The site on the transcriptional repressor PagR from a Flavobacteriales bacterium posed a mixed chemical problem: hydrophobic helical residues lay among aspartates, glutamate and loop lysines. A nanobody had to cover the greasy surface while accommodating charges that are costly to take out of water.

Target sequence: MIELKKLETASEMLKAIAHPMRIAIVDMLSDGKKLSVTEIHEALKIEQAVASHHLSILKNKGVLSHERMGKNCYYTLKHPRLSQIIICIDKCQNEI

Starting nanobody: EVQLVESGGGLVQAGGSLRLSCVASGIELKPGATAWYRQPPGNERDWVATILRVGTIYADSVKGRFTVSRDNAKNTLYLQMNSLEPEDTATYYCWDVYRGIWGQGTLVTVSS

Predicted complex (target, then binder):
């Protein structure tokens, strides 16, 4: 078991979050929320293809899961604790 | 029962300011899923702003003039509108994406 592999995985996850739109998406999905691509692209006022691209990056790097509910696919945070990244950043910005 | 109620609209002169409120009952307003929209007379609803935990995203047409804030204790979202222009005339709505609900709206009229 190689600790370097675990560090590389963590780095890839953080890189996936490190984008303004992807930070916004993670924030929107905090507190156990689930949202569709349609709801996300409309809320952020980006094209659906752009939202899908960002969602795919986050999903492929283990930040999000998606599931089908009826004819719609919804996204959630794969691990609820990932929202703590956004909460921590928010607190640091407000304390400065 | 889940309701969103906007208030604070009225008639204001160009260059003036207004502060709108959106009070929620039956739901908790949360960052990242609550927005302000407006519907100019005879037109479709236009997005104004989405409130996030780490900031707010604004439409280009209102950036620098409008500010969103919230009071969690009162379960209320605010829209501070400064430097109002006649083009800002519209019925303003708050919207909760998680439940897909709209308020009844509050009319803002900006005269020259």
């Amino acid at each position: 078991m190689i600790e370097l592999k675990k560090l590389e995985t963590a780095s890839e996850m953080l890189k996936a979050i490190a984008h303004p739109m992807r930070i916004a998406i993670v924030d929107m999905l905090s507190d156990g929320k689930k949202l569709s691509v349609t709801e996300i692209h409309e809320a952020l006022k980006i094209e659906q293809a752009v939202a899908s691209h960002h969602l795919s990056i986050l999903k492929n790097k283990g930040v999000l899961s998606h599931e089908r509910m009826g004819k719609n696919c919804y996204y959630t945070l794969k691990h609820p604790r990932l929202s703590q990244i956004i909460i921590c950043i928010d607190k640091c910005q407000n304390e400065i | 029962e889940v309701q969103l109620v906007e208030s604070g609209g009225g008639l204001v002169q160009a260059g003036g300011s207004l502060r709108l409120s959106c009070v929620a009952s039956g739901i908790e307003l949360k960052p990242g899923a609550t927005a302000w929209y407006r519907q100019p007379p005879g037109n479709e609803r236009d997005w104004v702003a989405t409130i996030l935990r780490v900031g707010t995203i604004y439409a280009d047409s209102v950036k620098g003039r409008f500010t969103v804030s919230r009071d969690n204790a009162k379960n209320t979202l605010y829209l501070q509108m400064n430097s109002l222009e006649p083009e800002d005339t519209a019925t303003y709505y708050c919207w909760d994406v998680y439940r897909g609900i709209w308020g009844q709206g509050t009319l803002v009229t900006v005269s020259s």

All structures and binding effects described here were computed, and nothing was measured. Numbering runs sequentially along each chain, and residues belong to the nanobody unless assigned to the target.

At the start, Leu52 and Ile57 in CDR2 rested on target Ala24 and Leu44, respectively, while Arg53 formed salt bridges with target Asp27 and Asp31. Lys30 in CDR1 also paired with target Asp31. Tyr98 in CDR3 lay against target Lys33 and Leu35, and framework Trp47 met target Lys45.

## Step 1: A33I

A33I in CDR1 ranked worse than the starting design. Ala33 had no stable contact with the target, and the mutant could not be placed reliably. A branched side chain may have crowded the loop, but the contacts offered no explanation.

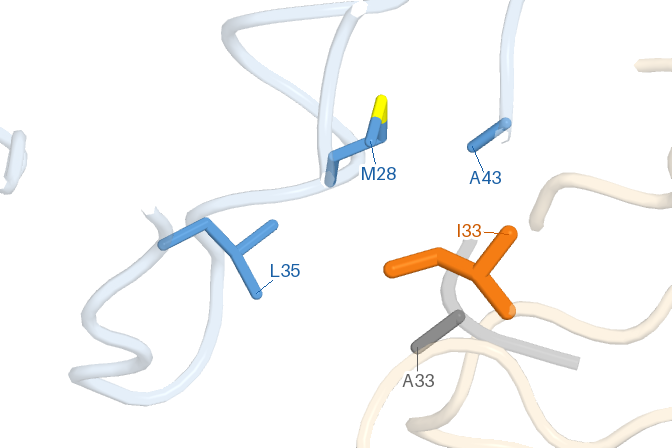
A33I is shown with target Met28, Leu35 and Ala43, with the old side chain gray, the new one orange and target residues blue. Each close-up shows one of several predicted models, with close polar atoms joined by dashes; the text goes by what most predictions agree on, which may be fewer bonds.

## Step 2: I57N and Y98W

Combining I57N in CDR2 with Y98W in CDR3 lowered predicted affinity. Ile57 had covered target Leu44, and Tyr98 had hydrogen-bonded to the backbone of target Met28. The mutant's pose was uncertain, so either the polar amide or the bulkier ring, with no hydroxyl, could have been responsible.

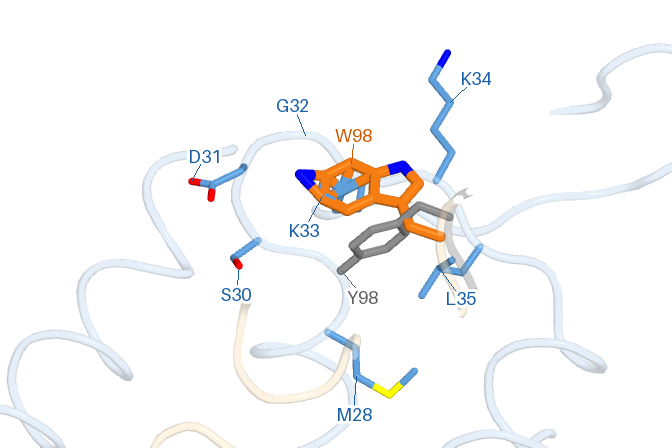
Y98W is shown with target Met28 and the stretch from Ser30 to Leu35.

## Step 3: K30Y and G55I

K30Y in CDR1 with G55I in CDR2 scored above the start and became the working design. Lys30 had paired with target Asp31 but sat near the like charge of target Lys33; Tyr30 instead leaned on target Asp90 and hydrogen-bonded to it. Ile55 reached target Ala24, where glycine had made no lasting contact.

Leu52, Arg53 and Val54 gained contacts with target Met28, Ile86 and Asp27, respectively, while Thr50 lost its hold on target Ala43. Relief of repulsion and added hydrophobic burial were both plausible contributors.

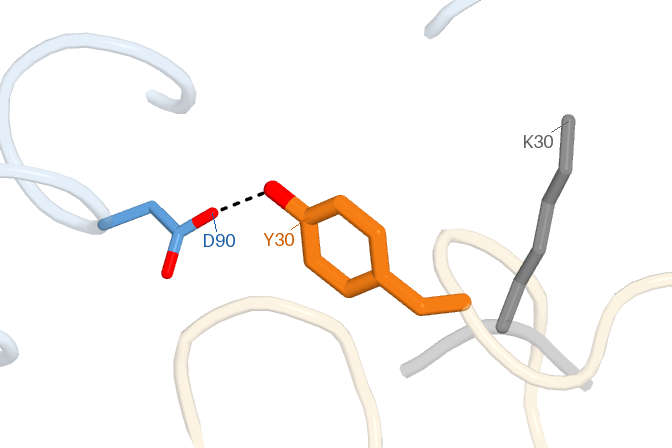
K30Y is shown with target Asp90, the old binder laid onto the new pose.

## Step 4: R53N and V54I

The CDR2 pair R53N and V54I ranked far worse than the working design. Both original residues had hydrogen-bonded through their backbones to target Asp27. Arg53 had also paired with target Asp31, and Val54 had fitted against target Asp27, Ile89 and Asp90. With no dependable model of the mutant complex, this step could not separate lost charge from added bulk.

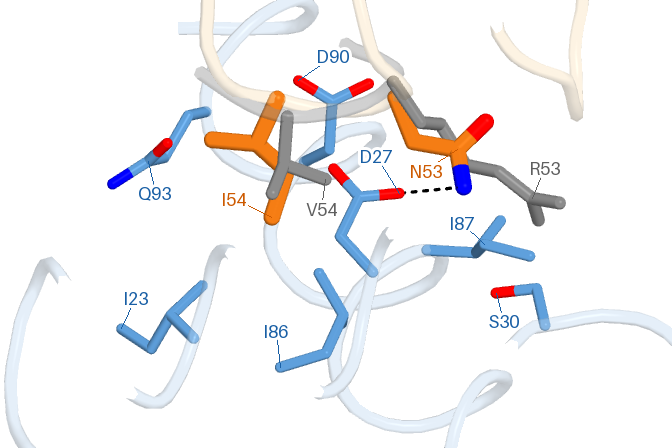
R53N and V54I are shown with target residues including Asp27, Ile86 and Asp90.

## Step 5: L52V and I55V

With L52V and I55V in CDR2, the nanobody was expected to be a weaker binder. Leu52 and Ile55 had converged on target Ala24, with Leu52 also covering target Met28. The shorter valines may have fallen short of this patch, although their placement was uncertain.

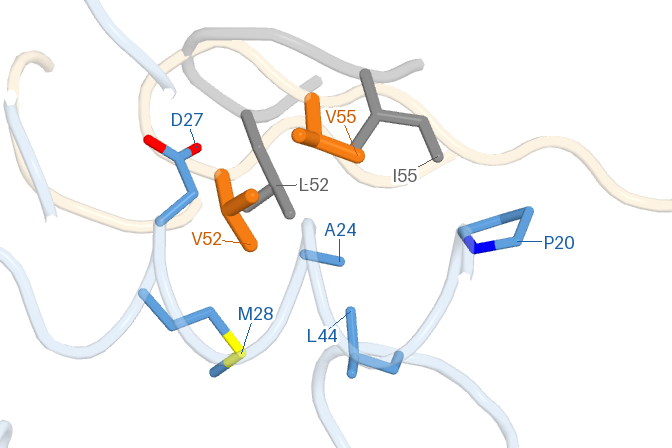
L52V and I55V are shown with target residues including Ala24 and Met28.

## Step 6: Y98K

Y98K in CDR3 scored far below the working design. Tyr98 had lain against target Met28 and Lys33, and no convincing arrangement emerged for the mutant. Lysine probably suffered from losing the aromatic surface and bringing positive charge toward a target lysine.

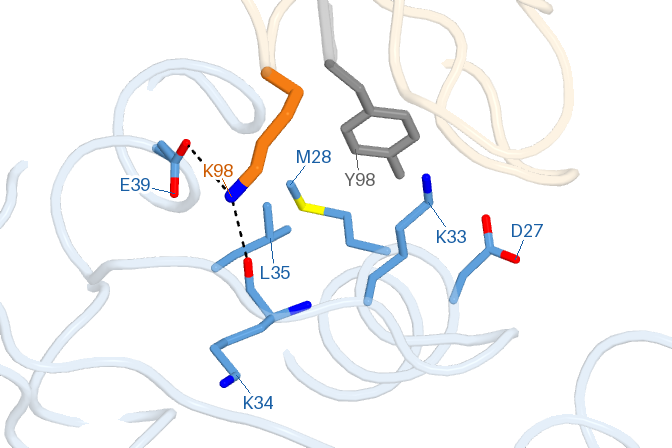
Y98K is shown with target residues including Met28, Lys33 and Leu35.

## Step 7: A33I

A33I, now alongside Tyr30 and Ile55, ranked worse again. Ala33 still had no persistent partner, and the mutant's position remained unresolved. The repeat suggested that this CDR1 position had little room for isoleucine in either background.

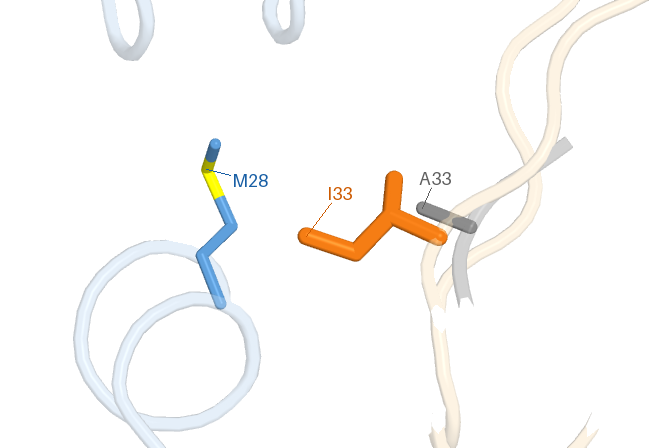
A33I is shown with target Met28.

## Step 8: L52Y

Predicted affinity was far lower with L52Y in CDR2. Leucine had offered a compact, nonpolar surface to target Ala24 and Met28. Tyrosine could not be positioned with confidence; its rigid ring and hydroxyl may have fitted that patch poorly.

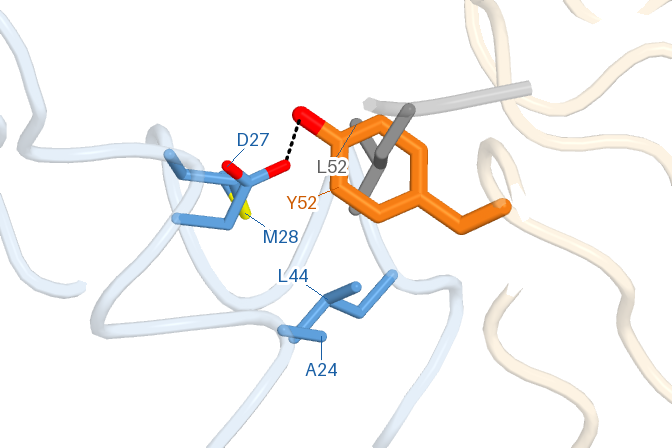
L52Y is shown with target Ala24, Asp27, Met28 and Leu44.

## Step 9: I57Q

I57Q in CDR2 ranked far worse. Ile57 had made a hydrophobic contact with target Leu44, and the mutant gave no trustworthy pose. As with the asparagine in step 2, an amide was probably a poor partner for leucine, and here the mutation stood alone.

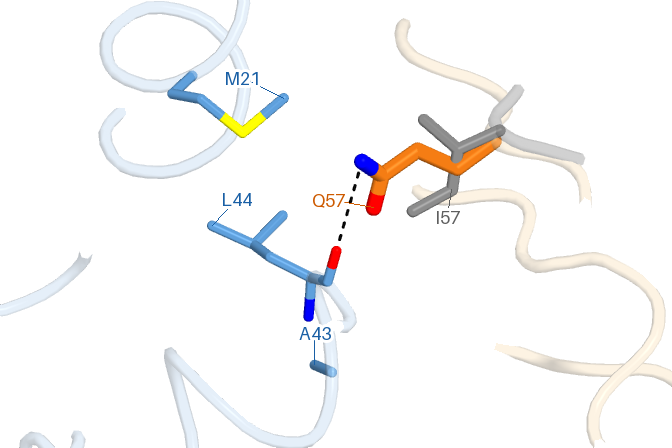
I57Q is shown with target Met21, Ala43 and Leu44.

## Step 10: T50M

The CDR2 mutant T50M was expected to be a much weaker binder. Thr50 had only grazed target Ala43, so losing that contact hardly explained the drop. The longer methionine may have lacked room, but the model was too uncertain to show it.

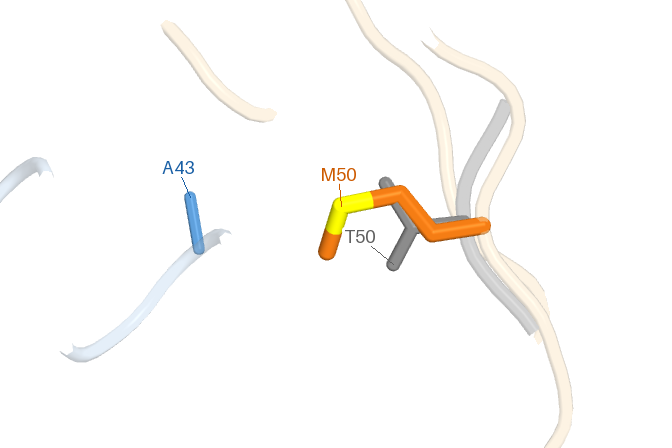
T50M is shown with target Ala43, the variant laid onto the earlier design's pose.

## Step 11: Y30V

Y30V in CDR1 left predicted affinity about unchanged and was not kept. Valine gave up the tyrosine's contacts with target Asp90, and Tyr98 lost target Met28, while Thr50 regained target Ala43 and Leu52 met target Asp27. Tyr30 thus seemed dispensable, suggesting that step 3 owed more to removing Lys30, adding Ile55, or both.

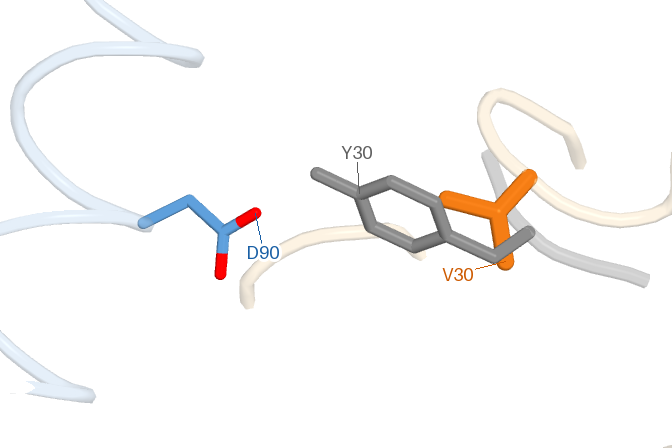
Y30V is shown with target Asp90.

## Step 12: R53N

R53N alone scored far above the working design and was carried forward. Arginine's salt bridge to target Asp31 and its contacts with target Ile86 and Asp90 disappeared, as did the hold of Tyr30 on target Asp90. Asn53 kept the backbone hydrogen bond to target Asp27 and added a bond to that residue's own backbone. Ile55 gained a backbone hydrogen bond to target Asp27 and settled against both it and target Ile23.

The smaller residue apparently let CDR2 seat more closely on the helix, outweighing the lost ion pair. This also pointed to V54I as the liability in step 4, at least beside Asn53.

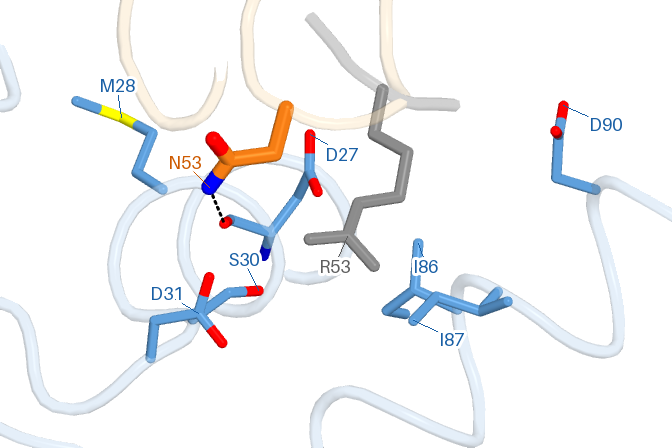
R53N is shown with target residues including Asp27, Asp31, Ile86 and Asp90.

## Step 13: L52F and V54K

Together, L52F and V54K in CDR2 ranked far worse. Leu52 had covered target Ala24 and Met28, and Val54 had met target Ile86 and Asp90. No reliable complex emerged. Either larger side chain could have disturbed the loop's fit, despite lysine's potential attraction to the target's aspartates.

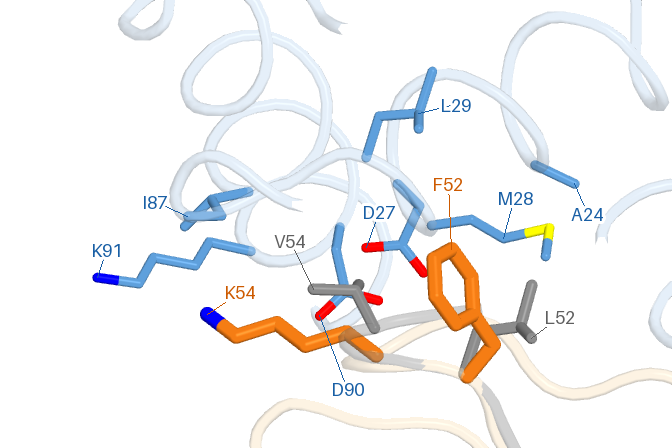
L52F and V54K are shown with target residues including Ala24, Met28 and Asp90, the variant laid onto the earlier design's pose.

## Step 14: L29V

The modelled interface deteriorated sharply with L29V in CDR1. Neither side chain engaged the target consistently. Ile55 lost target Ile86, although Pro31, Thr50 and Leu52 gained contacts with target Asp31, Ala43 and Asp27, respectively. These shifts did not readily explain the result; Leu29 may have supported the loops from within.

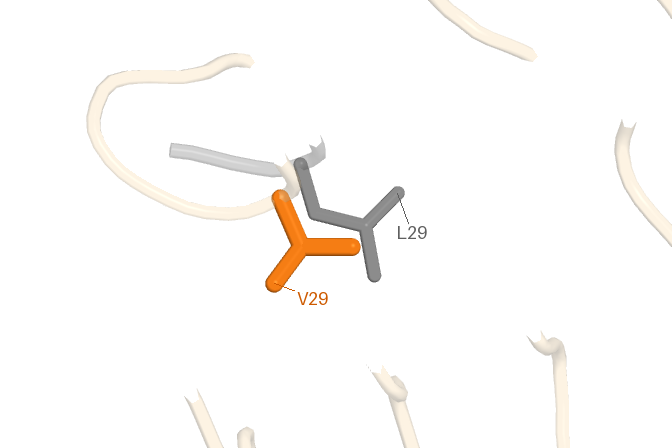
L29V is shown with no target residue close enough to be drawn.

## Step 15: G100K

G100K in CDR3 raised predicted affinity and joined the working design. Gly100 had no regular partner, and Lys100 only brushed target Glu42. Attraction to that carboxylate, or a less flexible loop, might have helped, but so light a contact left the cause open.

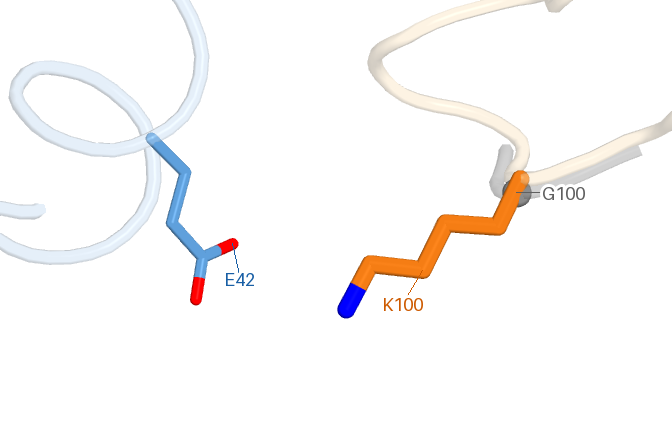
G100K is shown with target Glu42.

## Step 16: P31T and V97L

P31T in CDR1 with V97L in CDR3 scored below the working design. Position 31 exchanged a glancing contact with target Asp31 for one with target Lys33, while Leu97 met target Ala43 as valine had. Asn53 gained a hydrogen bond to target Ser30 but lost the one to the backbone of target Asp27, and Val54 lost packing against target Asp27 and Ile86. Either mutation may have unsettled CDR2 indirectly.

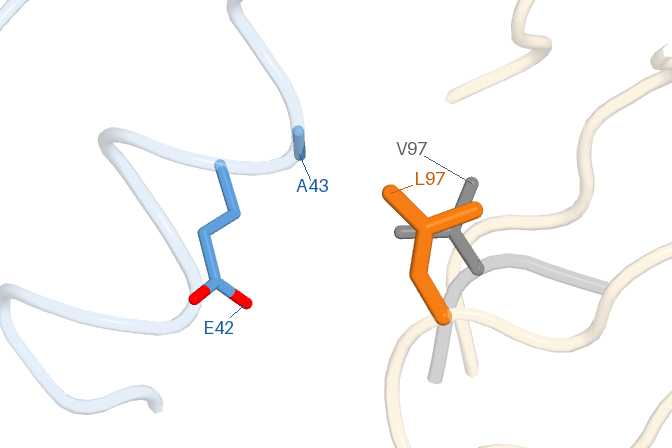
V97L is shown with target Glu42 and Ala43.

## Step 17: L29V and T34L

Pairing L29V with T34L in CDR1 gave far lower predicted affinity. Neither position held the target before or after, so contacts did not explain the loss. Given step 14, L29V could have sufficed, leaving the effect of T34L unknown.

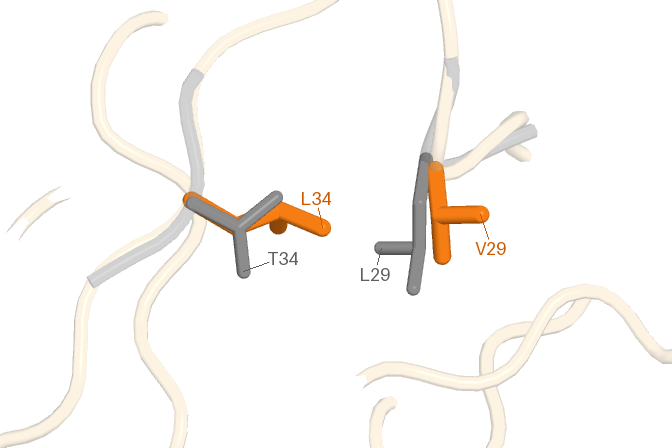
L29V and T34L are shown with no target residue near enough to be drawn.

## Step 18: Y98H

Y98H in CDR3 ranked far worse. Tyrosine had spanned target Met28, Lys33 and Leu35, whereas histidine hydrogen-bonded to target Glu39. That bond, and firmer contact between Pro31 and target Asp31, apparently could not replace the larger ring's nonpolar coverage.

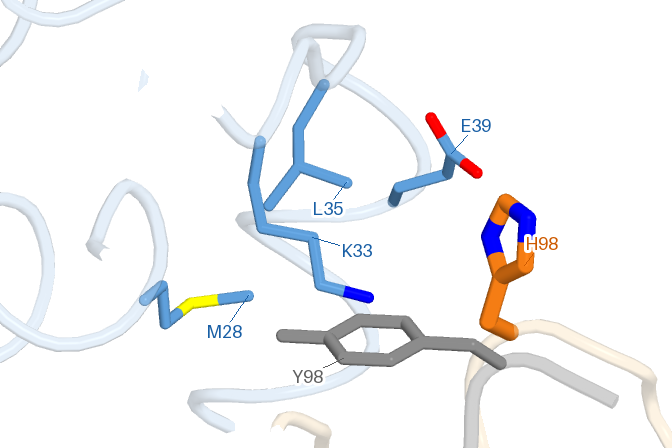
Y98H is shown with target Met28, Lys33, Leu35 and Glu39.

## Step 19: I55Y

With I55Y in CDR2, the modelled interface deteriorated greatly. Tyr55 kept the backbone hydrogen bond to target Asp27 but lost isoleucine's packing against target Ile23, Ala24, Asp27 and Ile86. Tyr98 also left target Met28. Although Leu52 and Asn53 gained contacts with target Asp27, the flat ring seemed a poor substitute for a branched aliphatic chain.

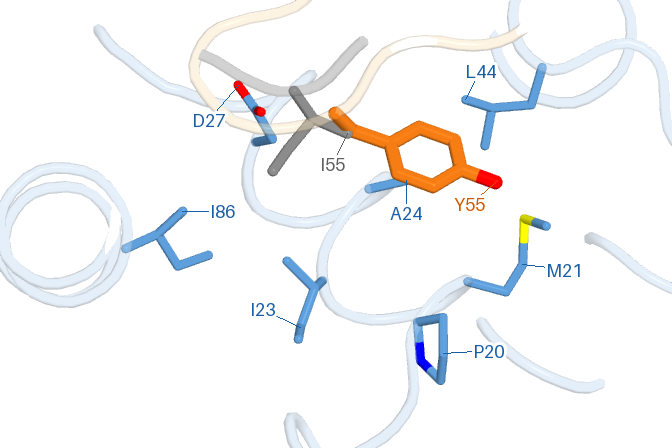
I55Y is shown with target residues including Ile23, Ala24, Asp27 and Ile86.

## The resulting design

The best design was the one from step 15, carrying K30Y, R53N, G55I and G100K. It ranked far better than the start, and its interface was predicted with confidence.

Final sequence: EVQLVESGGGLVQAGGSLRLSCVASGIELYPGATAWYRQPPGNERDWVATILNVITIYADSVKGRFTVSRDNAKNTLYLQMNSLEPEDTATYYCWDVYRKIWGQGTLVTVSS

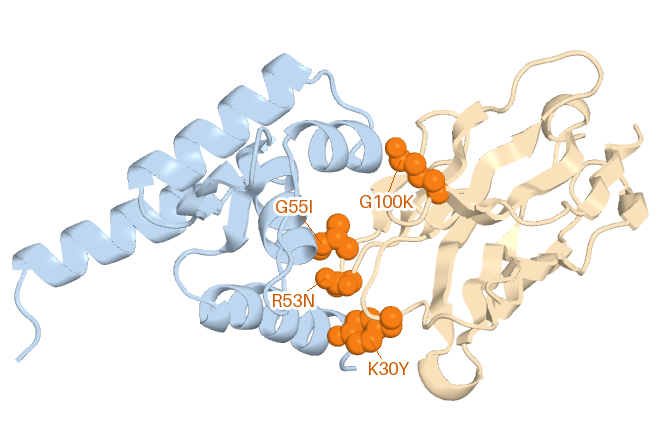
The whole final complex is shown with the target pale blue, the binder pale orange and side chains that differ from the start as orange spheres.

## What the predictions favored

The predictions favored a CDR2 whose backbone at positions 53 to 55 hydrogen-bonded to target Asp27, with asparagine preferred over arginine at 53. Aliphatic side chains surrounded this polar center: Leu52 on target Ala24 and Met28, Val54 and Ile55 toward target Ile86, and Ile57 on target Leu44. In CDR3, tyrosine at 98 suited target Met28, Lys33 and Leu35, and lysine was preferred to glycine at 100. Val97 met target Ala43, while framework Tyr37 and Trp47 engaged target Lys45.

The predictions disfavored tyrosine at 52 or 55, an amide at 57, lysine or histidine at 98, extra bulk at 33, 50 and probably 54, and shortening Leu29. Overall, they favored close backbone contact and well-fitted nonpolar side chains over any single salt bridge.